# Antibody Fv variants against isomaltosyltransferase

The target was isomaltosyltransferase (ctsY) from Sporosarcina globispora.

Target sequence: VEYEAEFGVQSGVSTNTNHAGYTGTGFVDGFETLGDNVAFDVSVKAAGTYTMKVRYSSGAGNGSRAIYVNNTKVTDLALPQTTSWDTWGTATFSVSLSTGLNTVKVSYDGTSSLGINFDNIAIV

Starting Fv, numbered sequentially along each chain: VH: QVQLQESGPGLVKPSETLSLTCTVSGFSITKYDVHWVRQAPGKGLEWLGVIFTSGQTDYNTPFTSRLTISVDTSKNQFSLKLSSVTAADTAVYYCARQGLGHAYGPFDYWGQGTLVTVSS VL: EIVLTQSPDFQSVTPKEKVTITCRASQSIGSDLHWYQQKPDQSPKLLIKRASQSISGIPSRFSGSGSGTDFTLTINSLEAEDAATYYCHQSYRRPLTFGQGTKLEIK

Structure prediction before any mutation:
Amino acid sequence: VEYEAEFGVQSGVSTNTNHAGYTGTGFVDGFETLGDNVAFDVSVKAAGTYTMKVRYSSGAGNGSRAIYVNNTKVTDLALPQTTSWDTWGTATFSVSLSTGLNTVKVSYDGTSSLGINFDNIAIV
Amino acid sequence: QVQLQESGPGLVKPSETLSLTCTVSGFSITKYDVHWVRQAPGKGLEWLGVIFTSGQTDYNTPFTSRLTISVDTSKNQFSLKLSSVTAADTAVYYCARQGLGHAYGPFDYWGQGTLVTVSS
Amino acid sequence: EIVLTQSPDFQSVTPKEKVTITCRASQSIGSDLHWYQQKPDQSPKLLIKRASQSISGIPSRFSGSGSGTDFTLTINSLEAEDAATYYCHQSYRRPLTFGQGTKLEIK
């Protein structure tokens, strides 16, 4: 299941369309202030460990974003440099999810770096 | 305090290479992209290119064969080289820092600029 | 490439008046439009970012508005020190481009 960034709950960030190759109707950028984030309600039928992936662009260098699940930080996700701002990469991470709804958040916090364009997040 | 300062020869002969440096302080060069912009006397602003924090560059199309932007992280210096110059390259040259959050963005701090005259 | 066209090219203005400068983009650029002030023999200074966002240290008399193709910089009560050339700048898509400039002079 794919969750488009532009349809997440946005805090301090915004939807843009100025780089080609995004899915859906756009992507999210504007991660510049600590606490800026996009949040998703991710529902699973069984508690367990899930692999999730982020589709992103990071044309300036190797970026990173913090991943929170139910308000607990689970990782600093590395987002290796993409060939350009018009090319997209994927980064994966493992996360424990509870049965039912989980809030998954892609956040710019004190360990995060660089601007990135965030397209979607998905359960693999 | 964020500062950028351009320097280099003010006079360059036609067909030679214009070479400038931009010395920066007050911010991390691993965190901010730096652009070069020029302004011909009495004219508007023209974007030349950017060097990303990774060292990768992106140049405005007319300059792709003549322009090299580079960085020396140990000296906190960015460099611009423009080869095969003509009188049309006479301008004030600026380096500028891009704000965070977007692939390309506003230039929040500029150097003072340095005039380069191309004349025989 | 995206062309930015400013209006007017030049305006002679009286202190305390409201001044409006426009910038029109040749295609939609969302809110990726920024305004700079350049005084004689000085480098440009960022006034407004992303169409309407204020910049710390810039007087509140400066404001910006617009989205898409039509943008406006407003100086609500002109001060003598505001005599300068004003440029719009788009960062929507490479190559980054600037408007041709609007020069304001004091009457």

All structures and binding effects were predicted by computer, not measured.

## Design 1

Swapping heavy-chain Phe52 to Leu, Gln56 to His and His102 to Trp was predicted to make binding much poorer than in the starting Fv. Phe52 had rested against target Ala60 and Trp85, Gln56 had hydrogen-bonded to target Gln81 and the Thr83 backbone, and His102 to target Asp29. The variant could not be placed reliably, and no single swap could be blamed. The starting Fv remained the working design.

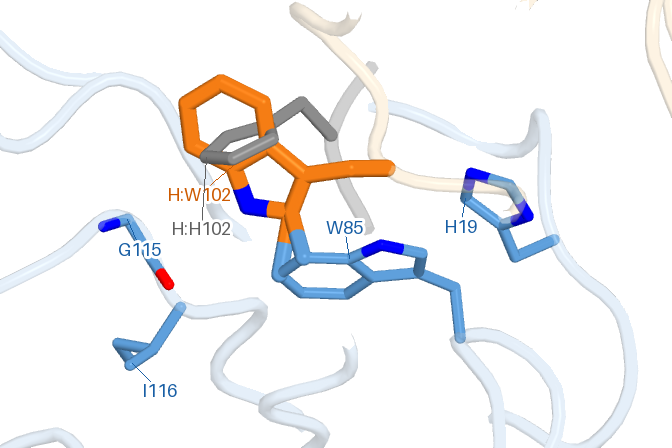
Heavy-chain His102 to Trp, with the previous binder overlaid on the new pose, showing the old side chain in gray, the new in orange, and target His19, Trp85, Gly115 and Ile116 in blue. The close-ups each come from a single predicted structure, whose polar contacts are dashed; a bond that most other predictions lack is treated as absent in the text.

## Design 2

In terms of predicted binding, heavy-chain Leu100 to His with light-chain Lys49 to Ile and Tyr92 to His made the Fv far inferior to the working design. Leu100 and Lys49 had only grazed the target around Glu32, while Tyr92 had lain against target Asn18 and bonded to it through its own backbone. No dependable pose emerged to show which change mattered, and all three were dropped.

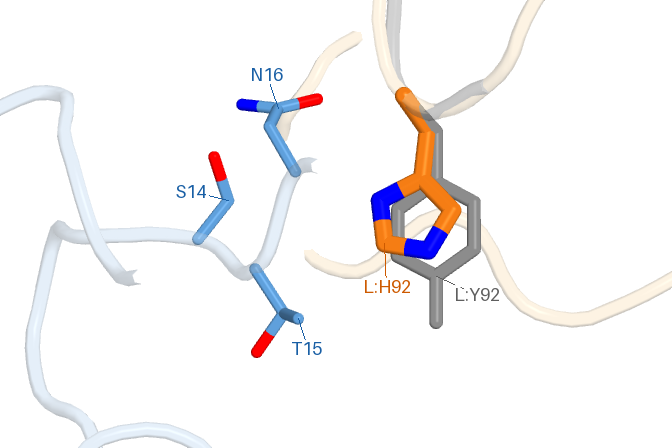
Light-chain Tyr92 to His, with the previous binder overlaid on the new pose, and target Ser14, Thr15 and Asn16.

## Design 3

With heavy-chain Gly101 to Gln and His102 to Lys, modelled binding weakened sharply. In CDR-H3, Gly101 had shared a backbone hydrogen bond with target Gly30, and His102 had covered target Asp29 and Gly30. The new pose was uncertain, but such a close approach may leave little room for a side chain at 101, or may suit a ring at 102. Neither swap was kept.

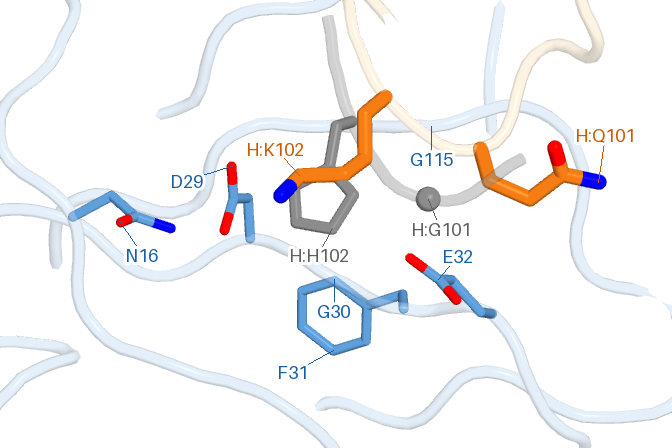
Heavy-chain Gly101 to Gln and His102 to Lys, with target Asn16, Asp29, Gly30 and Glu32.

## Design 4

The prediction for heavy-chain Lys31 to Ser, Gly99 to Trp and His102 to Tyr was a probable gain in affinity. Gly99 had made no lasting contact, whereas Trp99 hydrogen-bonded to target Glu32. Tyr102 gave up the histidine's bond to target Asp29 but lay across Asp29, Gly30 and Glu32, also bonding to Glu32. Ser31 only brushed target Leu114, and light-chain Asp32 gained a hydrogen bond to target Asn16.

An indole NH and a phenol hydroxyl are good donors for a carboxylate, which may explain the gain, although no swap was tested alone. This became the working design.

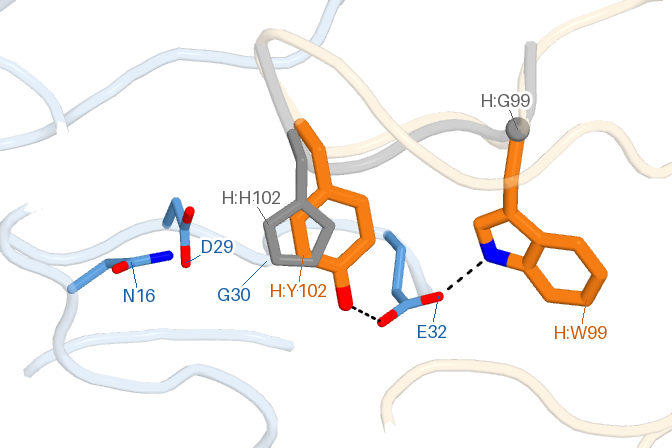
Heavy-chain Gly99 to Trp and His102 to Tyr, with target Asn16, Asp29, Gly30 and Glu32.

## Design 5

When heavy-chain Ser31 to Lys and light-chain Ser91 to Gly were made, binding was expected to be much poorer. The serines had only skimmed target Leu114 and Asn18, respectively, and the variant had no trustworthy pose, so the contacts did not explain the drop. The working design stood.

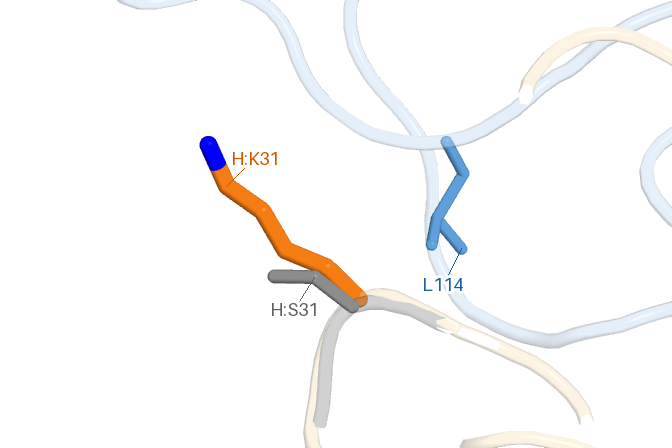
Heavy-chain Ser31 to Lys, with target Leu114.

## Design 6

In computed binding, heavy-chain Ser31 to Lys and Tyr102 to His with light-chain Arg50 to Lys left the Fv far inferior to the working design. Arg50 had made only glancing contact with target Ser14. The shorter histidine may have missed target Glu32, which Tyr102 had reached, but the complex was too uncertain to tell. The swaps were discarded.

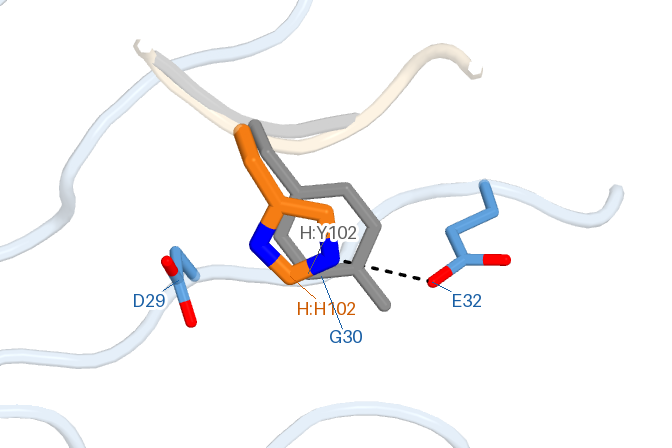
Heavy-chain Tyr102 to His, with target Asp29, Gly30 and Glu32.

## Design 7

With heavy-chain Ser31 to Lys and Gln56 to Met, predicted binding fell steeply. Methionine lacks the amide with which Gln56 had bonded to target Gln81 and the Thr83 backbone. That was a plausible cost, but it could not be separated from the effect of Lys31, and the new contacts were unresolved. Design 4 remained the working design.

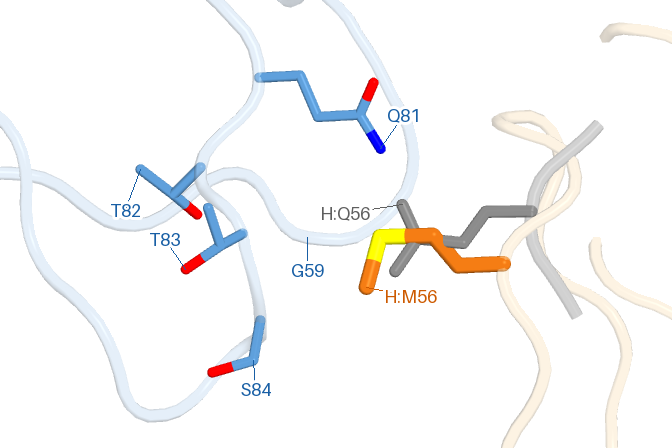
Heavy-chain Gln56 to Met, with target Gly59 and Gln81 through Ser84.

## Design 8

For heavy-chain Ser31 to Lys and Thr53 to Glu, the prediction was a large loss in affinity. Thr53 had held the backbone of target Ala60 through both its own backbone and its hydroxyl. Charged glutamate is longer and cannot replace that hydroxyl as a donor, though Lys31 may also have contributed. No reliable placement was found, and neither swap was carried forward.

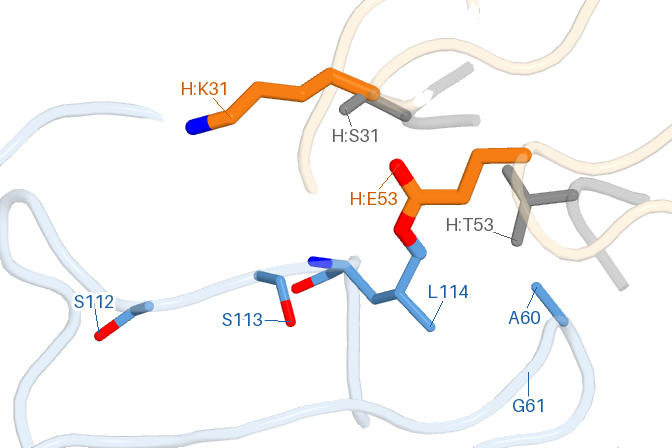
Heavy-chain Ser31 to Lys and Thr53 to Glu, with target Ala60, Gly61 and Ser112 through Leu114.

## Design 9

Once heavy-chain Ser31 to Lys and Tyr102 to His were combined with light-chain Ser91 to Thr, binding was expected to be far poorer. The pose was unreliable, though losing the tyrosine's bond to target Glu32 was again a possible cause. Lys31 was common to designs 5 through 9, making it suspect, but it was never tested alone and the starting Fv had accommodated it. The working design was unchanged.

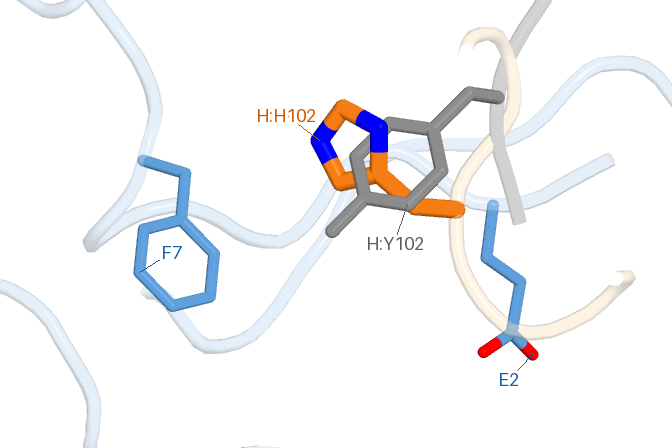
Heavy-chain Tyr102 to His, with the previous binder overlaid on the new pose, and target Glu2 and Phe7.

## Design 10

In terms of modelled binding, heavy-chain Ala103 to Ser made the Fv superior to the working design. Alanine had leaned on target Trp85. Serine kept that contact while also touching and hydrogen-bonding to target His19. Nearby, light-chain Tyr92 settled against target Thr17 and bonded to its backbone. The hydroxyl seemingly gave the imidazole a polar partner with little added bulk. This became the working design.

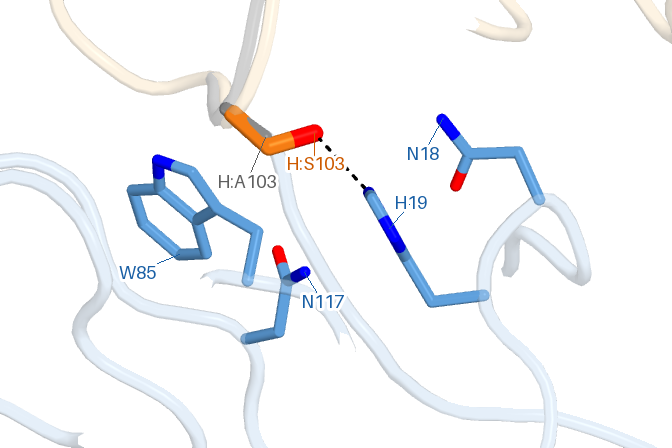
Heavy-chain Ala103 to Ser, with target Asn18, His19, Trp85 and Asn117.

## Design 11

With heavy-chain Phe52 to Met, computed binding weakened greatly. The phenyl ring had sat against target Ala60 and Trp85, and methionine yielded no credible pose. A flexible hydrophobic chain apparently could not stand in for a flat ring, and Phe52 stayed.

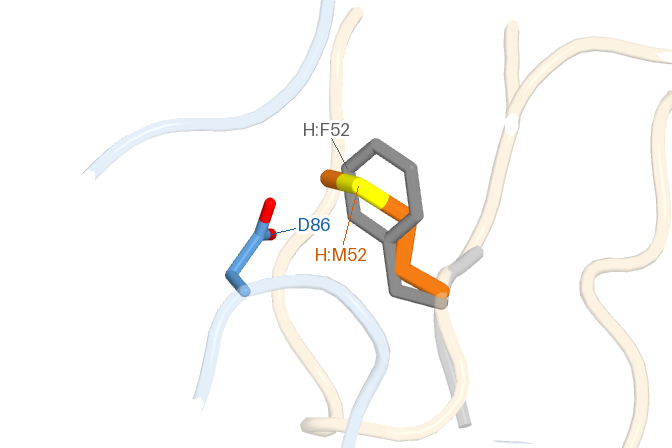
Heavy-chain Phe52 to Met, with the previous binder overlaid on the new pose, and target Asp86.

## Design 12

The computed verdict on heavy-chain Ser103 to Gln was a large loss in affinity. Serine had fitted against target His19 and Trp85, whereas the glutamine variant could not be positioned with confidence. Since alanine had also fitted, glutamine was probably too long for the space. Ser103 was retained.

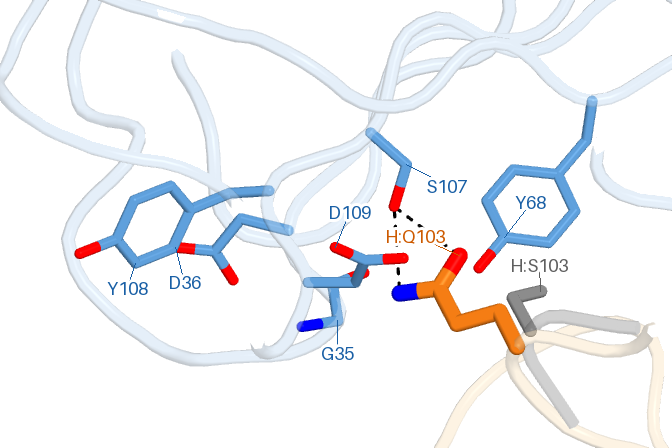
Heavy-chain Ser103 to Gln, with the previous binder overlaid on the new pose, and target Gly35, Asp36, Tyr68 and Tyr108.

## Design 13

When heavy-chain Phe52 to Gly was made, binding was predicted to be much poorer. Glycine lost the ring's contacts with target Ala60 and Trp85. Heavy-chain Ser54, Gln56 and Tyr102 also lost hydrogen bonds to target Ala60, Gln81 and Glu32, respectively. New contacts, including a salt bridge from light-chain Arg50 to target Asp29, did not compensate. The ring probably helped seat the wider interface, and the swap was dropped.

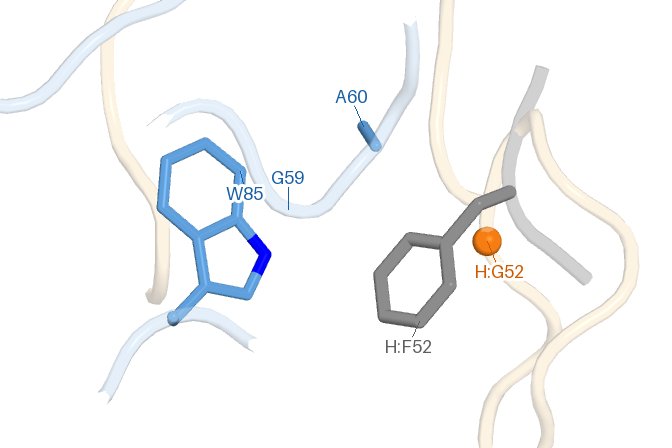
Heavy-chain Phe52 to Gly, with target Gly59, Ala60 and Trp85.

## Design 14

In predicted binding, heavy-chain Phe52 to Trp made the Fv superior to the working design. Tryptophan met the same target residues, Ala60 and Trp85, while light-chain Tyr92 lost its hold on target Thr17, so the contacts alone did not explain the gain. A broader ring may have covered the patch more fully, consistent with the losses for methionine, glycine and, alongside other swaps, leucine. The swap was kept.

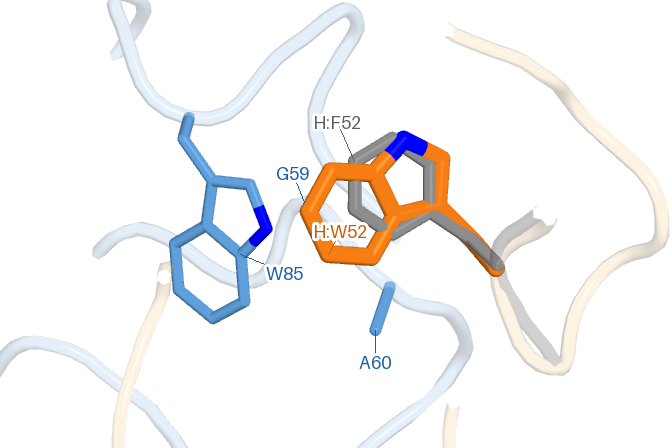
Heavy-chain Phe52 to Trp, with target Gly59, Ala60 and Trp85.

## Final sequence

Design 14 was the best overall, with a confidently modelled interface and far better predicted binding than the start. It carried heavy-chain Lys31 to Ser, Phe52 to Trp, Gly99 to Trp, His102 to Tyr and Ala103 to Ser.

Final Fv: VH: QVQLQESGPGLVKPSETLSLTCTVSGFSITSYDVHWVRQAPGKGLEWLGVIWTSGQTDYNTPFTSRLTISVDTSKNQFSLKLSSVTAADTAVYYCARQWLGYSYGPFDYWGQGTLVTVSS VL: EIVLTQSPDFQSVTPKEKVTITCRASQSIGSDLHWYQQKPDQSPKLLIKRASQSISGIPSRFSGSGSGTDFTLTINSLEAEDAATYYCHQSYRRPLTFGQGTKLEIK

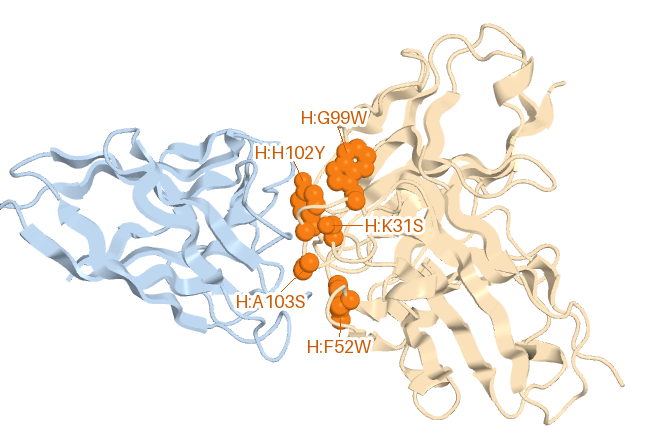
The final complex, with the target in pale blue, the binder in pale orange and side chains that differ from the start as orange spheres.

## What the predictions favored

In heavy-chain CDR-H2, the predictions favored a large aromatic at 52 against target Ala60 and Trp85, with Thr53 and Ser54 bonding to the target backbone at Ala60. In CDR-H3, they favored the aromatic donors Trp99 and Tyr102 at target Glu32, Gly101 against target Gly30, and a small hydroxyl side chain at 103 beside target His19. Light-chain Asp32 and Tyr92 added hydrogen bonds to target Asn16 and Asn18, and light-chain Lys49 formed a salt bridge with target Glu32.

The clearest things to avoid were a non-aromatic residue at heavy-chain 52 and a long one at 103. Heavy-chain Lys31, Glu53, Met56, Gln101 and Lys102 also looked unfavorable, but were seen only alongside other swaps.